Substitutions in a nanobody against bacterial acylphosphatase

The starting design is a 120-residue nanobody modelled against a bacterial acylphosphatase, where it sits on a helix and the neighbouring loops. All structures and outcomes here are computational predictions, assessed at the interface, rather than measurements.

Target: MLARHLILHGKVQGVFYRNWTVETARSLGLAGWVRNLADGTVEAHLEGDEGKVARMIEAMRDGPPRARVDRIEQRDAAPQTLQSFERR

Starting design: EVQLVESGGGVVQPGGSLRLSCAASGFTISNLYIYWYRQAAGIERELIAAIFGAGGKGYVDSVKGRFTISRDNSENTMYLQMNSLRAEDTGLYYCATNDPGNLGGKPDYWGQGTLVTVSS

Numbering is sequential along each chain, not an antibody scheme. In CDR1, Tyr33 lies against target Trp20 and hydrogen-bonds to Thr24. In CDR2, Phe52 nestles among target Phe16, Asn19, Trp20, Glu23 and Pro64. In CDR3, the backbones of Leu103 and Gly105 hydrogen-bond to target Trp20 and Gly63, respectively. Binder Tyr35 and Pro107 meet target Pro65, and framework Leu47 meets target Phe16 and Arg66.

Trial 1 puts valine in place of Tyr33, tryptophan in place of Phe52 and tyrosine in place of Gly55. Both original rings touch target Trp20, while the glycine grazes Glu23. Relative to the starting design, this probably binds far worse. No reliable pose emerges, so the cause is unresolved.

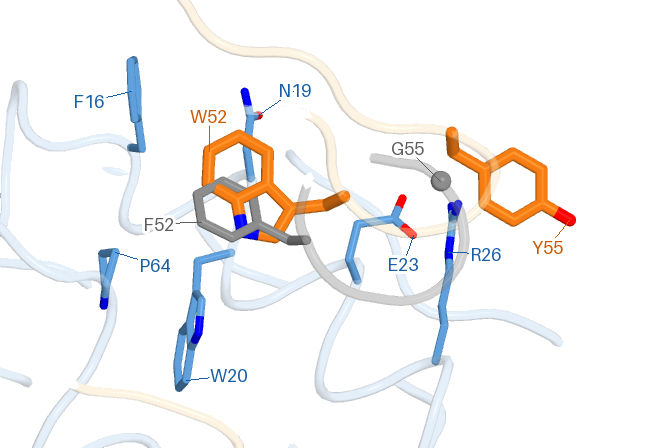
Tryptophan for Phe52 and tyrosine for Gly55 near target Trp20 and Glu23, with old side chains gray, new ones orange and target residues blue. Throughout, dashed lines are the polar contacts of just the one model drawn; the text goes by what most predictions agree on, which may be fewer bonds.

Trial 2 puts arginine in place of both Ser30 and Ala54, neither in steady contact, and isoleucine in place of Gly56, whose backbone bonds to target Glu23. The variant gives a predicted affinity gain and becomes the working design. Arg54 leans on target Glu23 and bonds to it through the backbone, Ile56 covers target Asn19, Val22 and Glu23, and Arg30 finds no steady partner. Broader coverage of the helix may explain the joint gain.

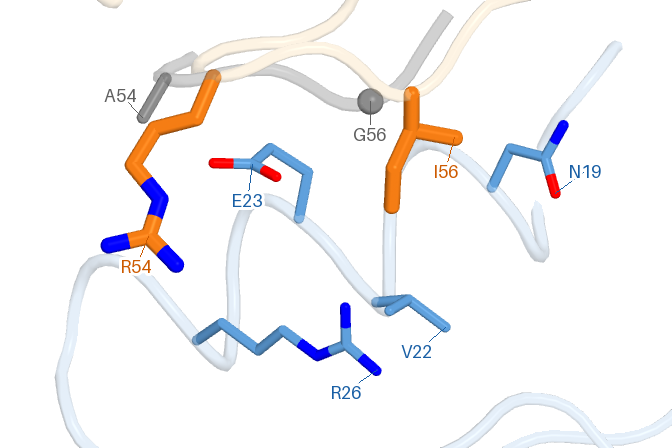
Isoleucine for Gly56 and arginine for Ala54, with target Asn19, Val22 and Glu23.

Trial 3 puts tyrosine in place of Gly53, which grazes target Glu23. This likely disfavors complex formation strongly. Tyr53 reaches target Glu23 and Ser27, and new backbone bonds form to Glu23, but binder Phe52 loses target Pro64. Accommodating the ring may distort CDR2.

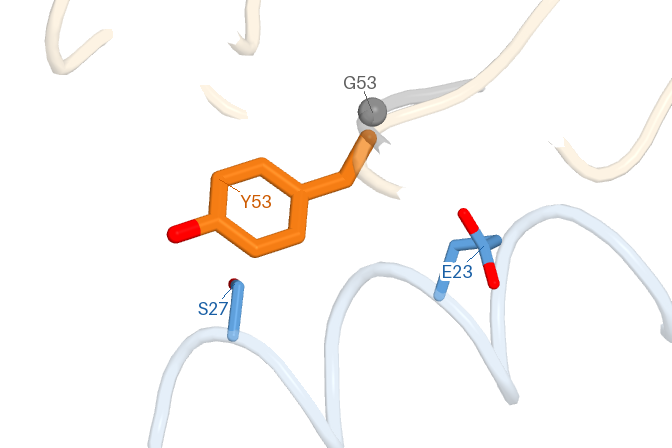
Tyrosine for Gly53, with target Glu23 and Ser27.

Trial 4 puts asparagine in place of Arg54, which rests against target Glu23. The result is a probable impairment. The backbone bond survives, but the side-chain packing goes; whether that loss or asparagine itself is responsible is unclear.

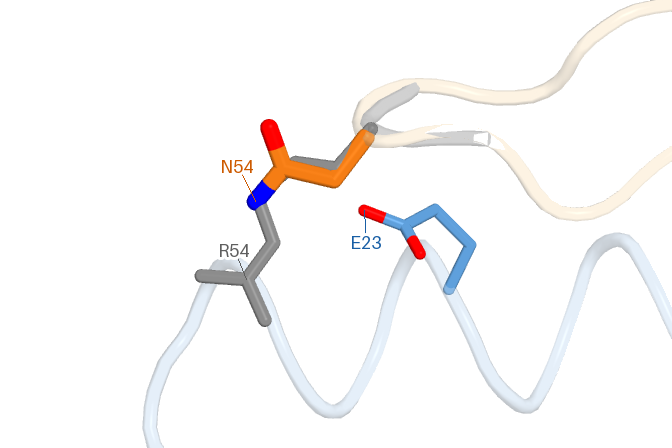
Asparagine for Arg54, with target Glu23.

Trial 5 puts histidine in place of Phe52, arginine in place of Gly53 and lysine in place of Arg54, all bordering target Glu23. The computed verdict is strongly detrimental. The complex cannot be modelled with confidence, so no contacts are available to explain it.

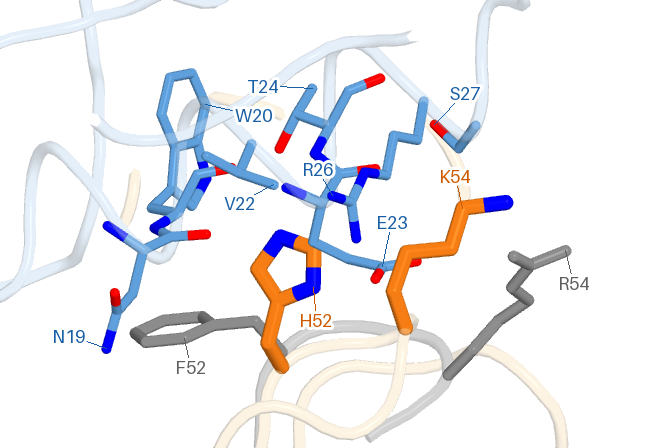
Histidine for Phe52 and lysine for Arg54, laid onto the earlier design's pose near target Trp20 and Glu23.

Trial 6 puts glycine in place of Arg54, removing the side chain beside target Glu23. Compared with the working design, it produces roughly equivalent predicted binding, and arginine stays. Gly54 keeps the backbone bond without the packing, and binder Phe52 loses target Pro64. The arginine side chain thus seems dispensable, and asparagine's penalty may reflect a cost of its own.

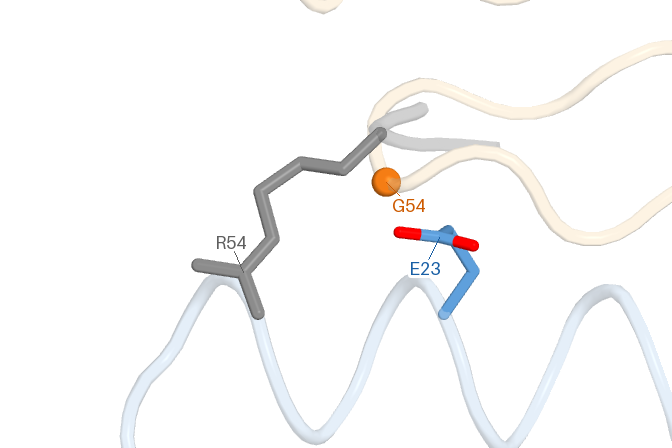
Glycine for Arg54, with target Glu23.

Trial 7 puts tyrosine in place of Gly58, which lightly brushes target Phe16. This probably binds far worse than the working design. Tyr58 meets target Phe16 and Asn19, but binder Phe52 and Lys57 lose their hold on Asn19, and Ile56 leaves target Val22. The ring may wedge its neighbours off the helix.

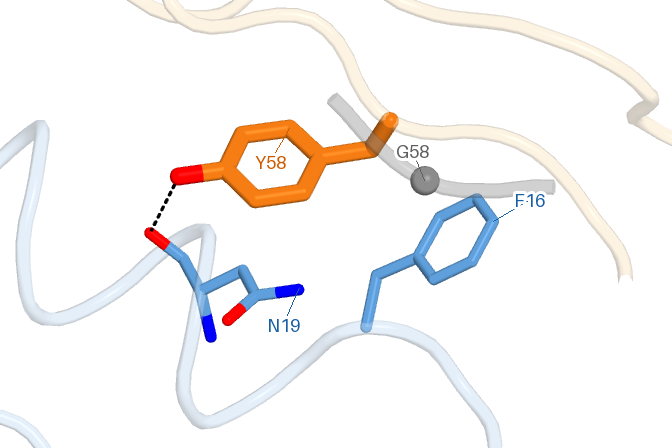
Tyrosine for Gly58, with target Phe16 and Asn19.

Trial 8 puts phenylalanine in place of Tyr33, serine in place of Ile56 and asparagine in place of Gly105. Their target partners include Thr24, Val22 and Gly63, respectively. The variant shows a large predicted affinity loss and has no dependable pose. Phenylalanine lacks the hydroxyl for bonding to Thr24, but its share of the loss is unknown.

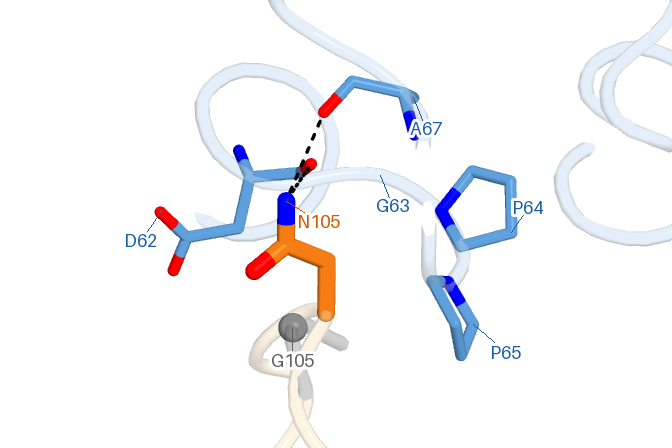
Asparagine for Gly105, with target Asp62, Gly63, Pro64 and Pro65.

Trial 9 puts aspartate in place of Gly58, histidine in place of Asn98 and isoleucine in place of Leu103. The glycine skims target Phe16, the asparagine has no steady partner, and the leucine touches target Thr24, Leu28 and Ala59. The combination likely favors complex formation and is carried forward. Asp58 sits against target Phe16 and hydrogen-bonds to Asn19, while binder Tyr33 gains target Glu23 and binder Val60 gains Phe16. Ile103 keeps its backbone bond but loses Leu28, and His98 makes no steady contact. A short polar group plausibly suits the Asn19 amide, though aspartate is not tested alone.

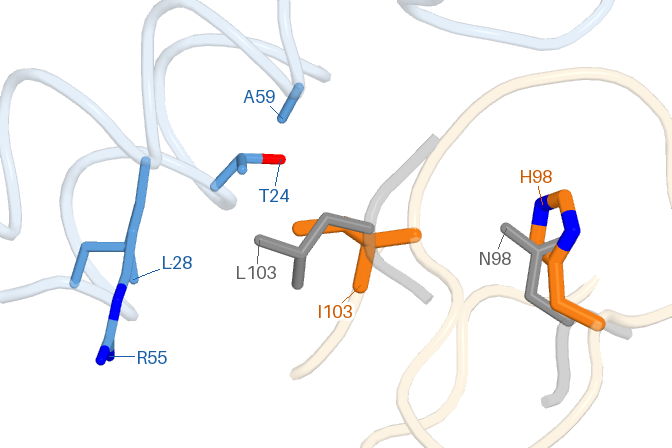
Isoleucine for Leu103 and histidine for Asn98, with target Thr24, Leu28 and Ala59.

Trial 10 puts methionine in place of Tyr35, phenylalanine in place of Ile56 and alanine in place of Gly104. On the target, the tyrosine touches Pro65, the isoleucine covers the helix, and the glycine grazes Trp20, Asp62 and Gly63. A large impairment is probable. Met35 retains Pro65 and Ala104 meets target Trp20 and Ala59, but target Glu23 loses its packing with binder positions 33 and 56 and its salt bridge with Arg54. That disruption may outweigh the added contacts.

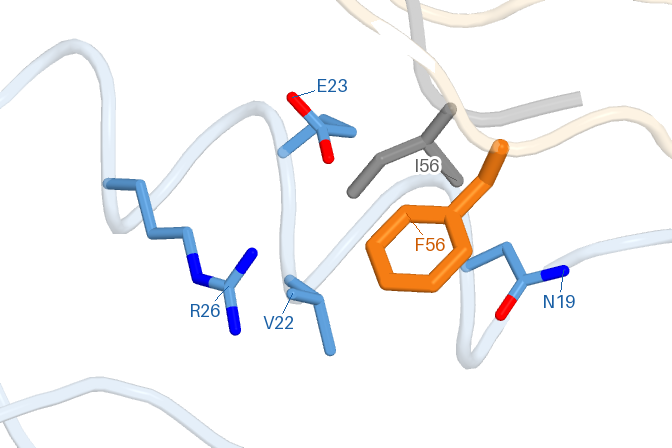
Phenylalanine for Ile56, with target Asn19, Val22 and Glu23.

Trial 11 puts valine in place of Gly105, which bonds backbone to backbone with target Gly63. The modelled effect is strongly detrimental. Val105 only skims target Asp62 and Gly63, and both that bond and the one from binder Ile103 to target Trp20 vanish. Glycine probably permits a close approach that a branched side chain prevents.

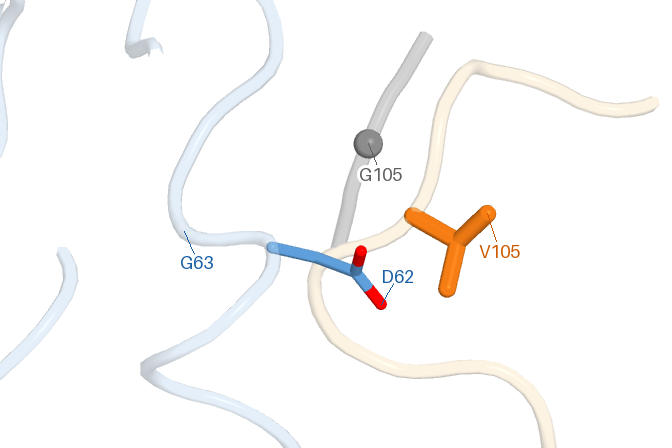
Valine for Gly105, with target Asp62 and Gly63.

Trial 12 puts leucine in place of Phe52, now touching target Phe16, Asn19, Trp20 and Glu23. It produces much looser predicted binding than the working design. Leu52 keeps these partners except Phe16, and probably fills the space less well than a flat aromatic ring.

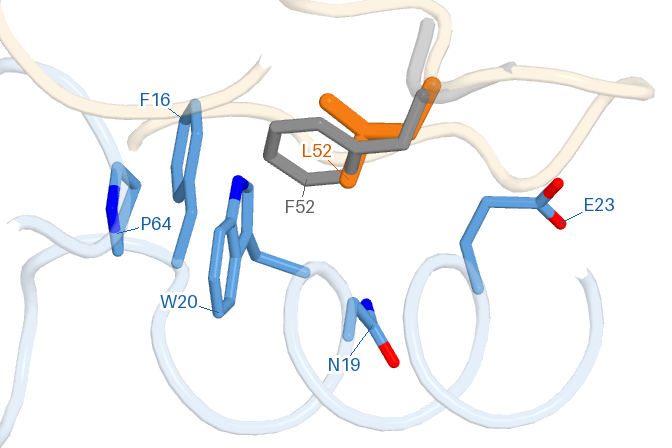
Leucine for Phe52, with target Phe16, Asn19, Trp20 and Glu23.

Trial 13 puts glutamine in place of Tyr33, isoleucine in place of Asp58 and asparagine in place of Gly104. The old residues bond to target Thr24, bond to Asn19 and graze Trp20, respectively. This variant probably binds far worse. Its pose is too uncertain to show why.

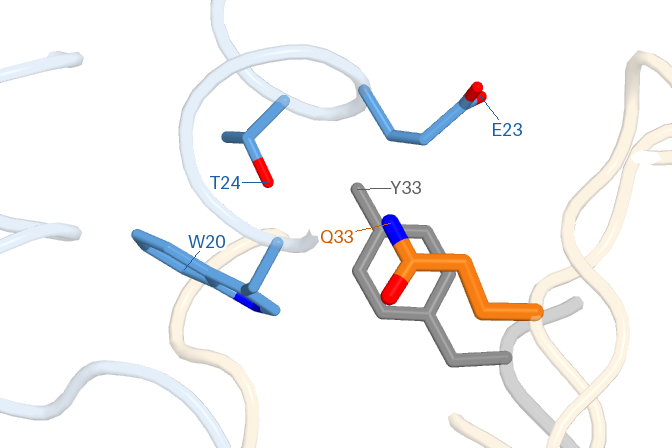
Glutamine for Tyr33, with target Trp20, Glu23 and Thr24.

Trial 14 puts methionine in place of Ile34, which has no steady target contact. Predicted affinity rises, and Met34 joins the working design. It also stays off the interface. Binder Ile56 gains a backbone bond to target Glu23, while Arg54 loses its salt bridge there and Phe52 loses target Phe16. Internal repacking may shift the loops, but the contacts do not clearly explain the gain.

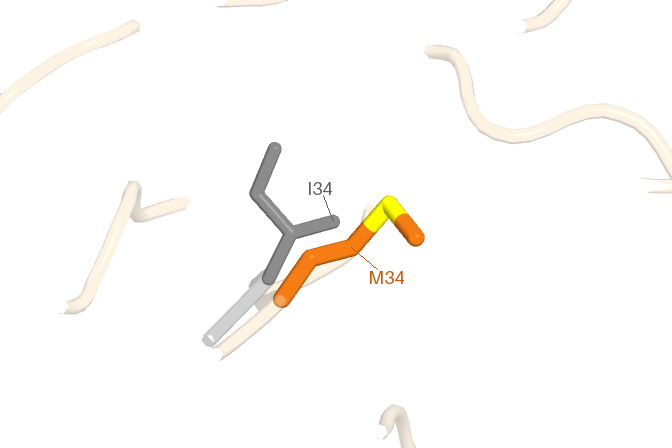
Methionine for Ile34, with no target residue near enough to draw.

Trial 15 puts serine in place of Ile56, leucine in place of Ile103 and arginine in place of Lys106. The old residues cover the target helix around Val22, touch Thr24 and graze Pro65, respectively. Together the substitutions likely disfavor complex formation strongly. Ser56 hydrogen-bonds to target Glu23 but gives up the packing, Leu103 adds target Arg55 and Ala59, and Arg106 remains peripheral. Lost nonpolar coverage at position 56 is a plausible cause.

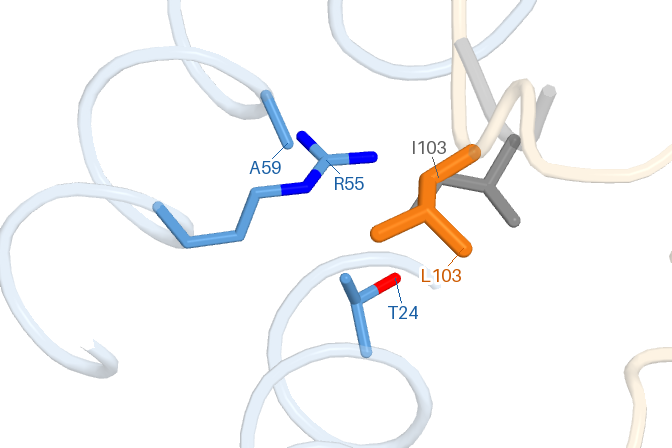
Leucine for Ile103, with target Thr24, Arg55 and Ala59.

Trial 16 puts valine in place of Ala50, leucine in place of Phe52 and aspartate in place of Gly55, which lie by target Phe16, Trp20 and Glu23, respectively. The probable result is a large impairment. Val50 and Leu52 keep the same partners, but Asp55 has none, binder Arg54 and Ile56 lose their backbone bonds to Glu23, and Ile56 leaves target Val22. Repulsion between the acids may compound the leucine penalty seen earlier.

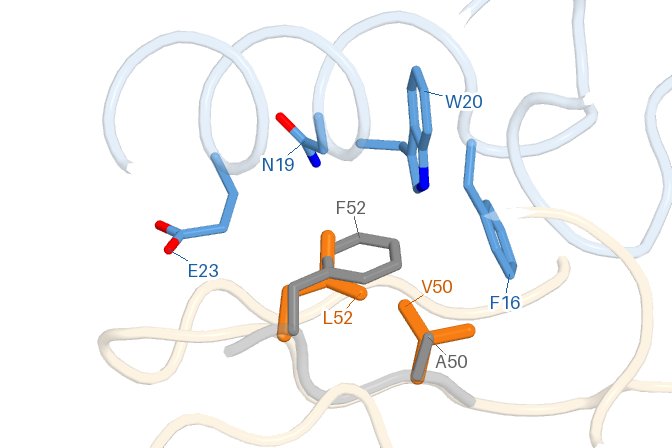
Leucine for Phe52 and valine for Ala50, with target Phe16, Asn19, Trp20 and Glu23.

Trial 17 puts isoleucine in place of Tyr35, threonine in place of Ile56 and valine in place of Lys106. Tyr35 rests on target Pro65, Lys106 grazes it, and Ile56 covers the helix. The computed verdict is strongly detrimental. Without a trustworthy pose, the cause remains open.

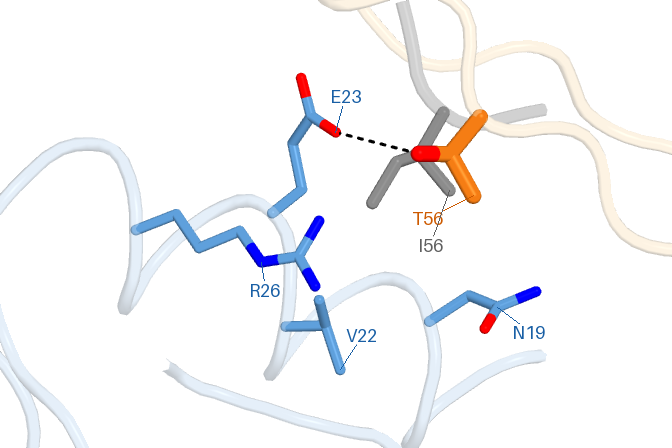
Threonine for Ile56, with target Asn19, Val22 and Glu23.

The best design is that of trial 14, carrying Arg30, Met34, Arg54, Ile56, Asp58, His98 and Ile103. Its interface is confidently modelled, and it is predicted to bind far better than the start.

Final design: EVQLVESGGGVVQPGGSLRLSCAASGFTIRNLYMYWYRQAAGIERELIAAIFGRGIKDYVDSVKGRFTISRDNSENTMYLQMNSLRAEDTGLYYCATHDPGNIGGKPDYWGQGTLVTVSS

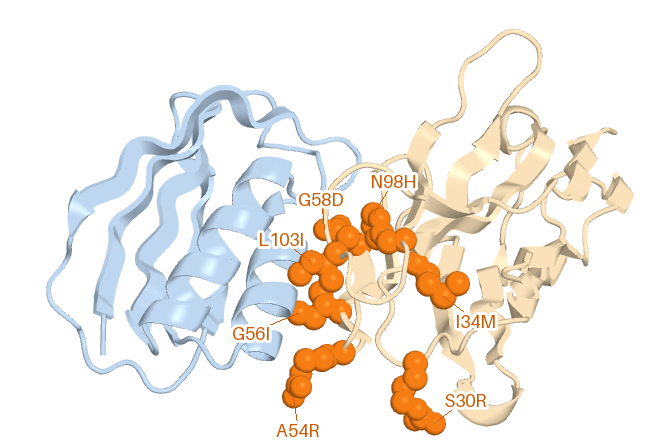
The final complex, with the target pale blue, the binder pale orange and side chains that differ from the start as orange spheres.

Against this target, the predictions favor aromatic binder residues around target Trp20: phenylalanine at 52, where leucine is costly, and tyrosine at 33, which also bonds to target Thr24. They favor a branched nonpolar residue at 56 over target Val22 and a short polar one at 58 beside target Asn19, although positions 33 and 56 and the aspartate at 58 are tested only in combinations. Binder Leu47, Ala50 and Val60 surround target Phe16, while Tyr35 and Pro107 cover target Pro65.

The predictions also favor preserving the backbone bonds from binder positions 54 and 56 to target Glu23, from 103 to Trp20 and from 105 to Gly63. Arginine and glycine serve about equally at 54. The models argue against asparagine there, tyrosine at 53 or 58, valine in place of Gly105 and, less certainly, an acid at 55. Added contacts seem to offer little when they displace the existing fit along the helix.